Substitutions in a minibinder against a bacterial ferritin-like domain-containing protein

The binder covered a helical surface of its target, a bacterial ferritin-like domain-containing protein. Most of this surface ran along a helix near the target's C-terminus, where leucine, valine and threonine side chains lay among charged ones, and the rest included an acidic stretch of a neighbouring helix. All structures were computer models, and their binding effects were predicted rather than measured.

Target sequence: MKANNSLSPEELSSKLGKLFEEELKDIYWAEKALTSALPKMISKATSAELVQALEDHLAETEEQISRVEQVFQLLGKDPSAKKCEAMAGLIKEAEELMEESDEGVMRDAAIISAAQKVEHYEIASYGTLRSFAQTLGLEEAVSILDLTLEEEKNADLTLTEVAVTAVNLEAAGENEE

Starting binder sequence: QRRDRRGLTFAERLQDRLTRRARRQGREGARFLRLQLRYRRTGSDDDLIAKKAALFALAAAIQREARQ

The predicted pose of the binder on its target:
């Protein structure tokens, strides 16, 4: 049962709209922070396939920032960022783990682990934003946010496939063609 | 999106390599291939989860064979 008991549909939509905007500011900050973090992960990665997956995702992240800006414009707002403590913490842990891990396979495993946590934060965030936009009747925003959500799911899957491929090549002695 | 001379993205090339390897891996490979096809058709979260689980099982099977 809701704490205020008697919100009109318009009052409920206004409060949800404010939450939507606040979560949008959060992911905007997070995406920008990730464009700084991904190059560091790339520089520490050894596997060519891991490097390629991270480079592809960096390019996607730059497009995703532009999409967040488009959603702000649909709201009639200038883009604004609010520090995302969750992403800041994930990035800090990723940097610590990379520093602690031996270069090569162990550091690549650490990078994949950290990158997948980032992807899952983004999957949760964009899934929530899409649901809010749908409830608010913001159909164009739903379409934009859904595109990014699908990209994040696919980036996570690609990282899993890289992990399996690296194990496959080392364990089986099979080389790339 | 960048594509090679065969018109494939990196993700598509990675999936092709996994597909070829899976064909050589008995029941774990066959299950992975079925779930990969199901996920491509449905796009559903449940099928994504099932595909990822099958991928880890495939990886474990490949690792066991290589240690022998």
């Amino acid at each position: 049962m809701k704490a205020n008991n008697s919100l009109s549909p318009e009052e409920l939509s206004s409060k949800l709209g404010k939450l939507f905007e606040e979560e949008l500011k959060d992911i905007y900050w997070a995406e920008k922070a990730l464009t700084s973090a991904l190059p560091k992960m790339i520089s520490k990665a050894t596997s060519a396939e891991l490097v390629q997956a991270l480079e592809d995702h960096l390019a996607e992240t730059e497009e995703q920032i532009s999409r967040v800006e488009q959603v702000f414009q649909l709201l009639g707002k200038d883009p604004s960022a609010k520090k995302c403590e969750a992403m800041a913490g994930l990035i800090k842990e990723a940097e610590e783990l990379m520093e602690e891990s031996d270069e090569g396979v162990m550091r690549d495993a650490a990078i994949i682990s950290a990158a997948q946590k980032v992807e899952h934060y983004e999957i949760a965030s964009y899934g929530t934003l899409r649901s809010f936009a749908q409830t608010l009747g913001l159909e164009e925003a739903v379409s934009i946010l859904d595109l990014t959500l699908e990209e994040e799911k696919n980036a996570d899957l690609t990282l899993t496939e890289v992990a399996v491929t690296a194990v496959n090549l080392e364990a089986a002695g099979e080389n790339e063609e | 999106q960048r594509r090679d001379r065969r018109g494939l993205t990196f993700a598509e090339r990675l999936q092709d390599r996994l597909t070829r390897r899976a064909r050589r891996q008995g029941r774990e490979g066959a299950r992975f291939l079925r779930l990969q096809l199901r996920y491509r058709r449905t796009g559903s979260d449940d099928d994504l989860i099932a595909k990822k689980a099958a991928l880890f099982a495939l990886a474990a099977a490949i690792q066991r064979e290589a240690r022998q």

The 68-residue binder initially met the target mainly through its first and third helices. Each design was made from the working design, meaning the best one found up to that point, and was compared with it.

The first design carried L14Y+K52A. In binder helix 1, L14 had rested against target E161, V162 and T165, while K52 in helix 3 had formed a salt bridge with target D156. The pair was predicted to impair binding severely and was discarded. The binder could no longer be placed reliably on the target. Crowding by the larger tyrosine and loss of the salt bridge were both plausible causes, but their effects could not be separated.

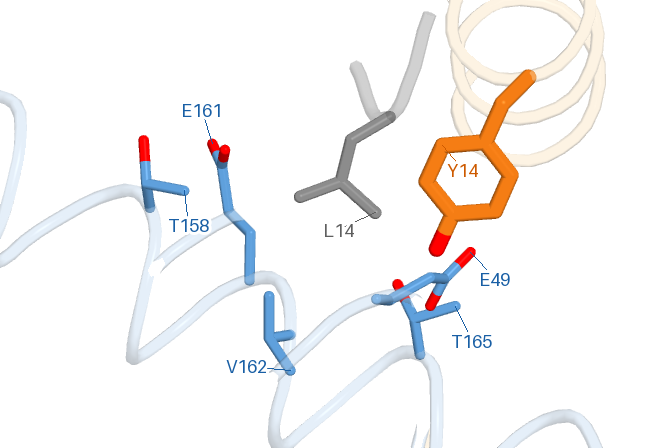
L14Y is overlaid on the earlier pose, with the old side chain in gray, the new one in orange and target residues, including E161, V162 and T165, in blue. Each close-up shows one of several predicted models, with close polar atoms joined by dashes; the discussion ignores those that don't recur across predictions.

R17E+R21P changed two arginines in helix 1. R17 had made a salt bridge with target E49, and R21 had lain against target N168 and hydrogen-bonded to it. A large impairment of binding was predicted, and neither substitution was kept. No dependable bound arrangement emerged. Glutamate may have repelled E49, and proline, which lacks a backbone amide hydrogen, may have distorted the helix.

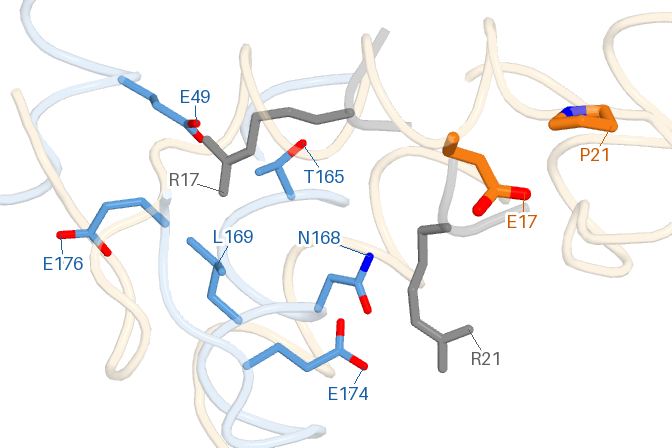
R17E+R21P is overlaid on the earlier pose near target E49, T165 and N168.

R17K replaced the arginine paired with target E49 by another basic residue. Predicted binding was essentially unchanged, so the working design retained arginine. The lysine preserved the salt bridge and also touched target T165, suggesting that either long, positively charged side chain could serve here.

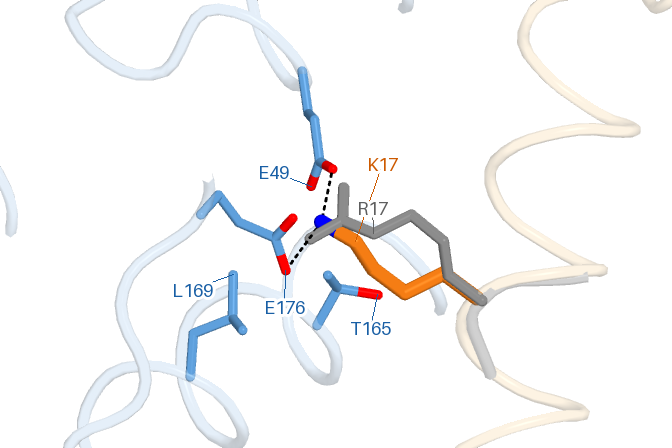
R17K is shown with target E49, T165, L169 and E176.

In helix 3, L55R altered a leucine that had sat against target T160, E161 and V164. This substitution was predicted to impair binding greatly and was dropped. The model gave no trustworthy placement for the binder. Although E161 offered an opposite charge nearby, arginine was probably a poor replacement for a compact nonpolar group lying on the methyl groups of threonine and valine.

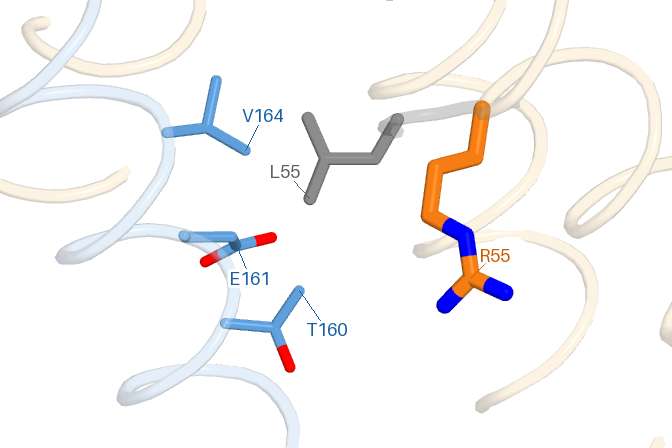
L55R is overlaid on the earlier pose beside target T160, E161 and V164.

R17A shortened the helix 1 partner of target E49 to a methyl group. The prediction was for strongly impaired binding, and arginine stayed. The bound position became uncertain. Since lysine had been tolerated, the likeliest explanation was the loss of a positive charge able to reach E49.

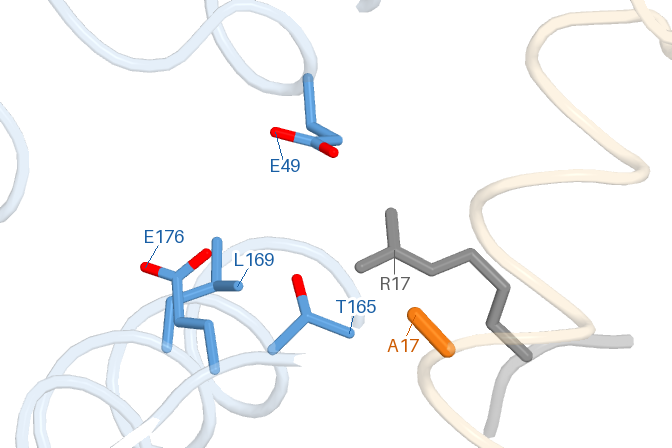
R17A is shown near target E49 and T165.

Near the start of helix 3, D45I replaced an aspartate that had formed a salt bridge with target K153. It was predicted to improve binding and entered the working design. The isoleucine lay against target I123 and K153. Elsewhere, binder Y39 gained contact with target L157, the backbone of binder G43 hydrogen-bonded to target K153, and binder K52 met target T160, while binder R21 lost its packing against target N168. The hydrocarbon stem of a lysine can act as a nonpolar surface, and covering it, together with these adjustments, apparently outweighed the lost charge pair.

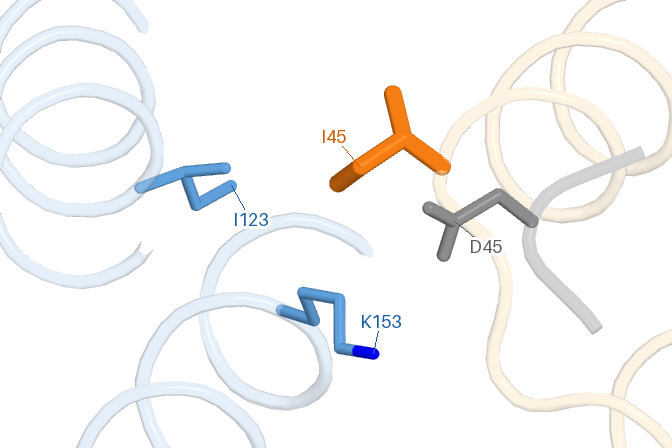
D45I is shown with target I123 and K153.

L14K put a charge at the helix 1 position that had contacted target E161, V162 and T165. Binding was predicted to be severely impaired, and leucine was retained. New contacts could not be assigned with confidence. The cost of partly burying a charged group beside V162 may have exceeded any attraction to E161.

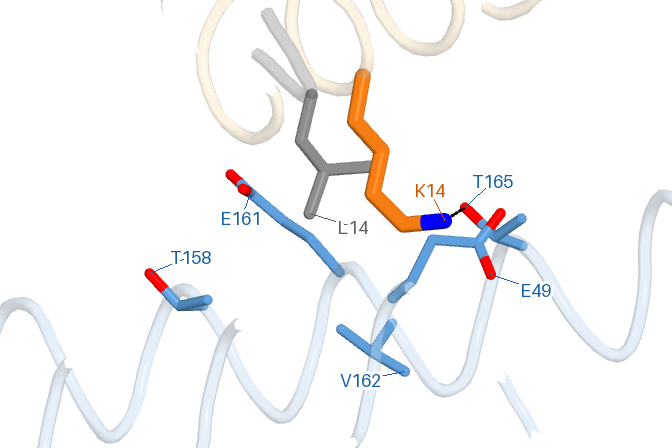
L14K is shown among target E49, T158, E161, V162 and T165.

R24K exchanged a helix 1 arginine that had made no persistent contact with the target. The substitution had no appreciable effect on predicted binding and was not adopted. Lysine likewise found no lasting partner, consistent with a conservative change outside the interface.

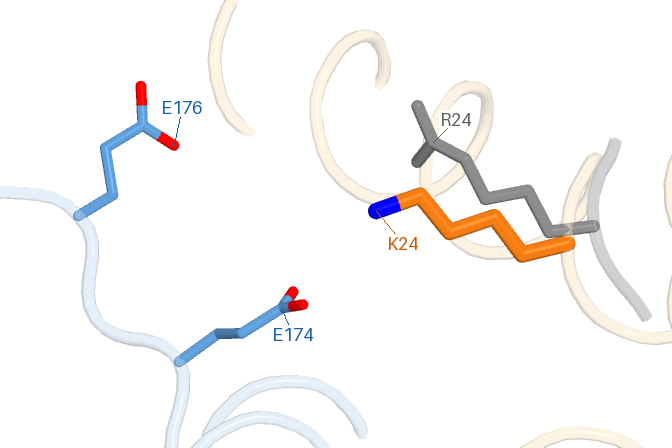
R24K is shown with target E174 and E176.

L55Y introduced an aromatic ring in place of the helix 3 leucine facing target T160 and V164. It was predicted to impair binding by a wide margin, leaving the working design as it was. The complex was too poorly defined to show where the ring went. Tyrosine may have been too long and rigid for the space between the helices.

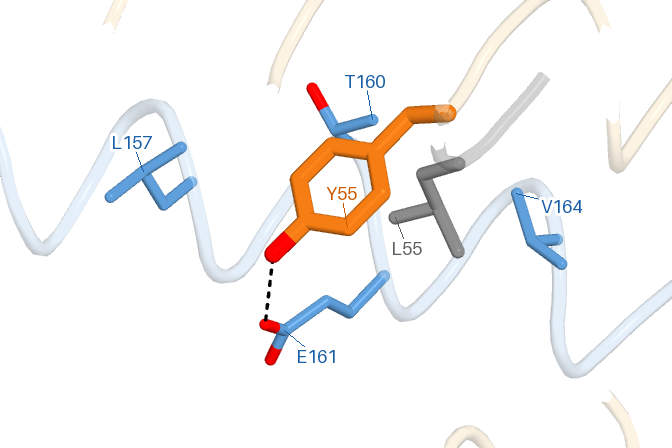
L55Y is shown beside target L157, T160, E161 and V164.

F32Y+K51L combined changes in helices 2 and 3. F32 had had no stable target contact, whereas K51 had leaned on target L157 and formed a salt bridge with target E161. Together they were predicted to improve binding greatly, and both joined D45I in the working design. L51 kept the contact with L157 without the salt bridge, and Y32 only grazed E161. Leucine plausibly gave L157 a better nonpolar partner than lysine had, but the tyrosine could also have contributed, and neither substitution was examined alone.

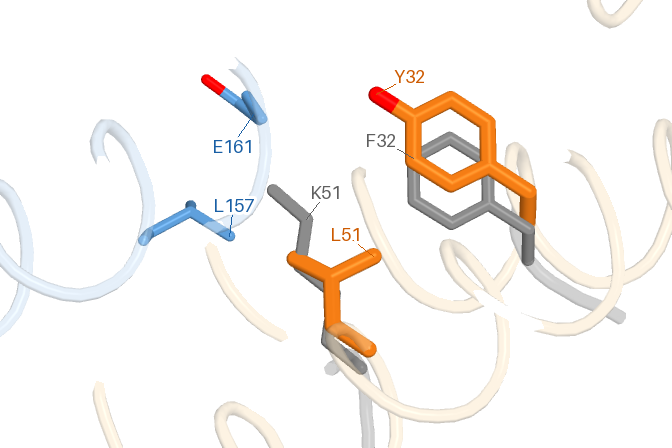
F32Y+K51L is shown with target L157 and E161.

I45D+L55E placed two acidic residues in helix 3. In the working design, I45 had rested on target K153, and L55 on target T160 and V164. The combination was predicted to impair binding sharply and was set aside. It yielded no reliable model of the complex. The return to aspartate undid an earlier gain, and glutamate probably added a penalty by bringing negative charge onto a largely nonpolar patch beside target E161, although the share of each was unknown.

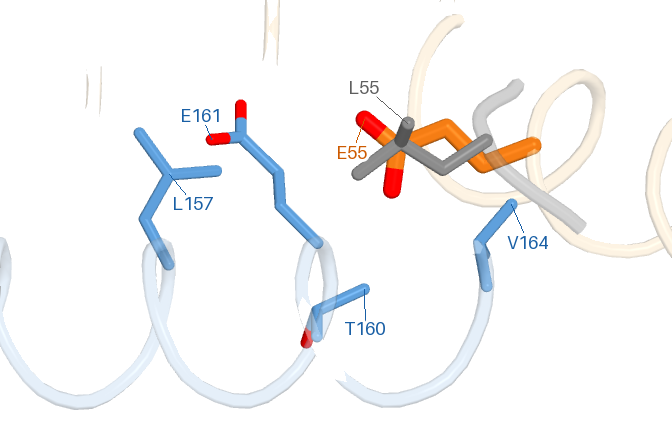
L55E is shown near target T160, E161 and V164.

L55W put tryptophan at the same binder position, where leucine had covered target T160 and V164. Predicted binding was again greatly impaired, so leucine remained. The binder's position on the target was unresolved. Taken with the arginine, tyrosine and glutamate designs, this suggested that the site depended on the size and shape of leucine as well as on its hydrophobicity.

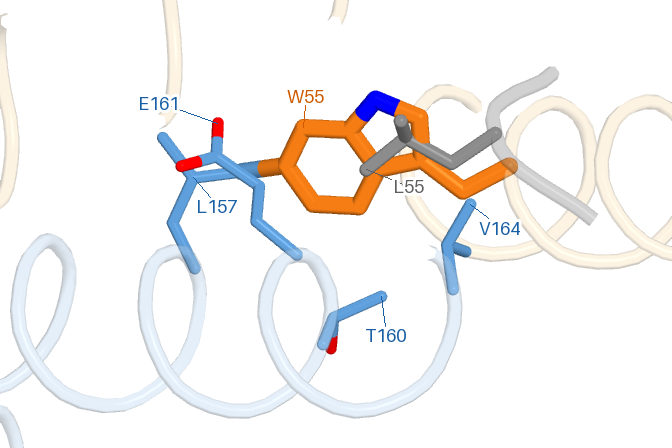
L55W is shown with target L157, T160, E161 and V164.

R21K+A66L altered one end of the interface, where R21 in helix 1 had only brushed target N168 and A66 in helix 3 had lightly touched target A171. Binding was predicted to stay about the same, and the pair was not carried forward. Neither new side chain held a steady contact. Binder L55 also lost its packing against target V164, as did binder I62 against target N168. The contacts did not explain why these losses cost so little.

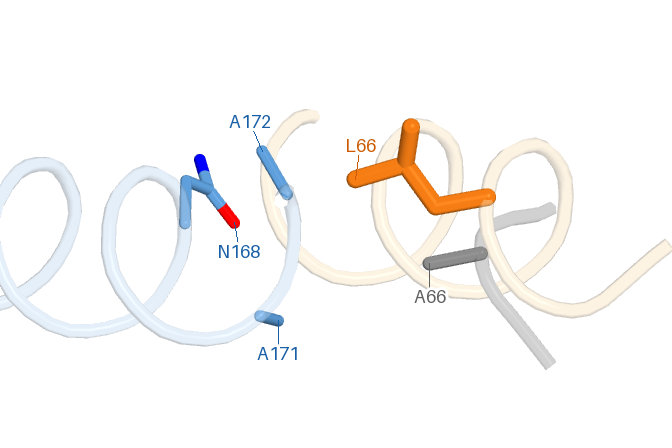
A66L is shown near target N168, A171 and A172.

F10L+F56Y changed two phenylalanines. F10 in helix 1 had spanned target E49, Q52, A53 and V162, and F56 in helix 3 had lain on target T160 and V164. An improvement in binding was predicted, and the working design took both substitutions. L10 kept the contacts with E49, Q52 and A53 but no longer reached V162, while Y56 touched the same residues as its predecessor. Binder R2 gained a salt bridge with target D56, binder R13 a hydrogen bond to target Q52, and binder Q15 a contact with target E161. The smaller residue at position 10 may have let helix 1 settle more favorably, though the gain could not be assigned to either substitution.

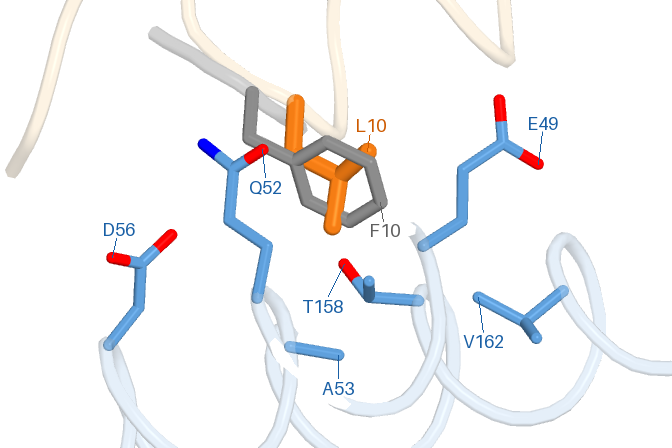
F10L is shown with target E49, Q52, A53, D56 and V162.

L18N+Q63Y replaced a helix 1 leucine that had contacted target E161 and a helix 3 glutamine that had rested against target V167 and A171. This design was predicted to impair binding and was not retained. N18 made only glancing contact with target E161, V164 and T165, and Y63 touched A171 but not V167. Binder R17 gained a hydrogen bond to T165, but binder L14 lost contact with that residue, and binder Q15 lost both its hydrogen bond and its packing with E161. These changes suggested a looser fit of helix 1 around the polar asparagine, without excluding a cost from the tyrosine.

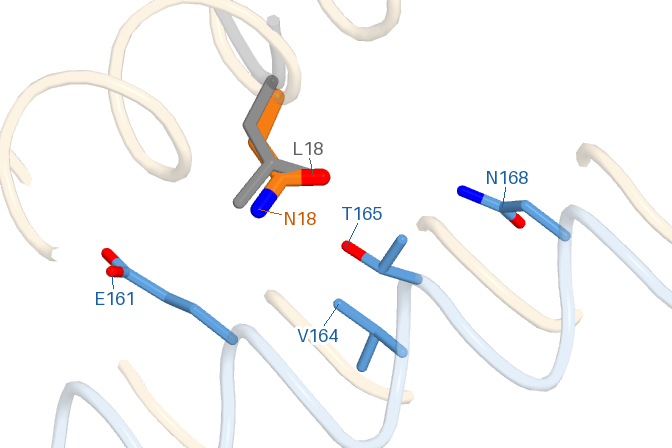
L18N is shown beside target E161, V164, T165 and N168.

L14S placed a small polar residue where the helix 1 leucine had met target E161, V162 and T165. It was predicted to impair binding severely and was rejected. Serine barely reached T165, and more distant interactions disappeared: the hydrogen bonds from binder Q1 to target E60 and from binder R13 to target Q52, and the salt bridge from binder R2 to target D56. Leucine therefore seemed to anchor the binder's N-terminal region through a close nonpolar fit, an interpretation that also agreed with the lysine and tyrosine designs.

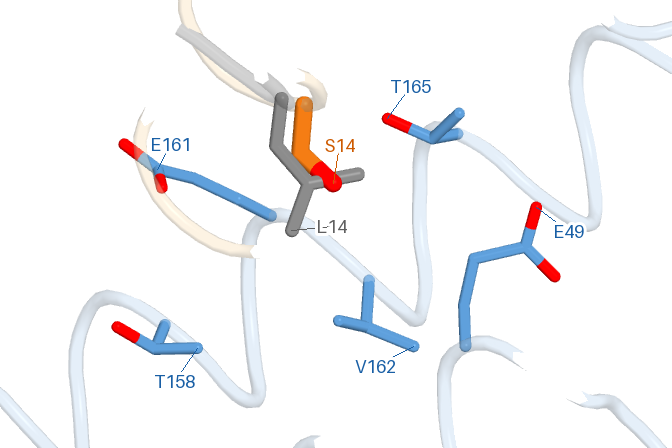
L14S is shown with target E161, V162 and T165.

The best design overall carried F10L+F32Y+D45I+K51L+F56Y. It was predicted to bind far better than the starting binder, and its interface was modelled with confidence.

Final binder sequence: QRRDRRGLTLAERLQDRLTRRARRQGREGARYLRLQLRYRRTGSIDDLIALKAALYALAAAIQREARQ

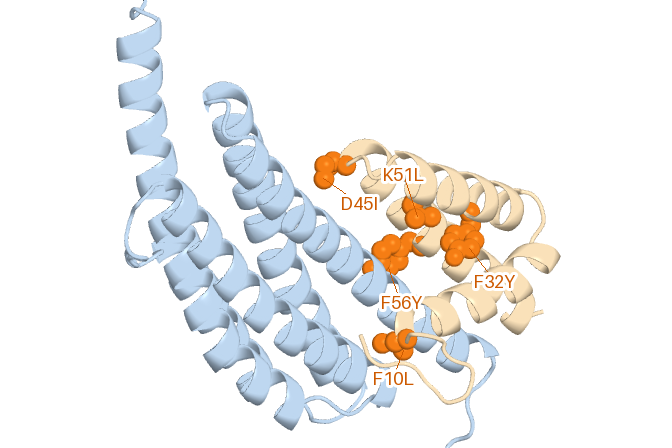
The whole final complex is shown with the target in pale blue, the binder in pale orange and the side chains that differ from the start as orange spheres.

For this target, the predictions favored medium-sized aliphatic side chains along the helix running from target K153 to T165. Binder L14, against target E161, V162 and T165, and binder L55, against target T160 and V164, were best left as leucine. Isoleucine was preferred to aspartate at binder position 45, beside target K153. Leucine at position 51, on target L157, was favored in combination with Y32, as was leucine at position 10 in combination with Y56. Around this core, binder position 17 called for arginine or lysine to pair with target E49, whereas lysine made little difference at position 24 or, together with A66L, at position 21.

The predictions argued against charged or aromatic residues at binder positions 14 and 55, serine at position 14, and removal of the positive charge at position 17. They also favored keeping binder L18, K52 and Q63 and avoiding proline within helix 1, although that evidence came only from paired substitutions. Despite the many charges on the target surface, the predicted interface appeared to depend chiefly on a close nonpolar fit at its centre, supported by basic residues facing the acidic neighbouring helix.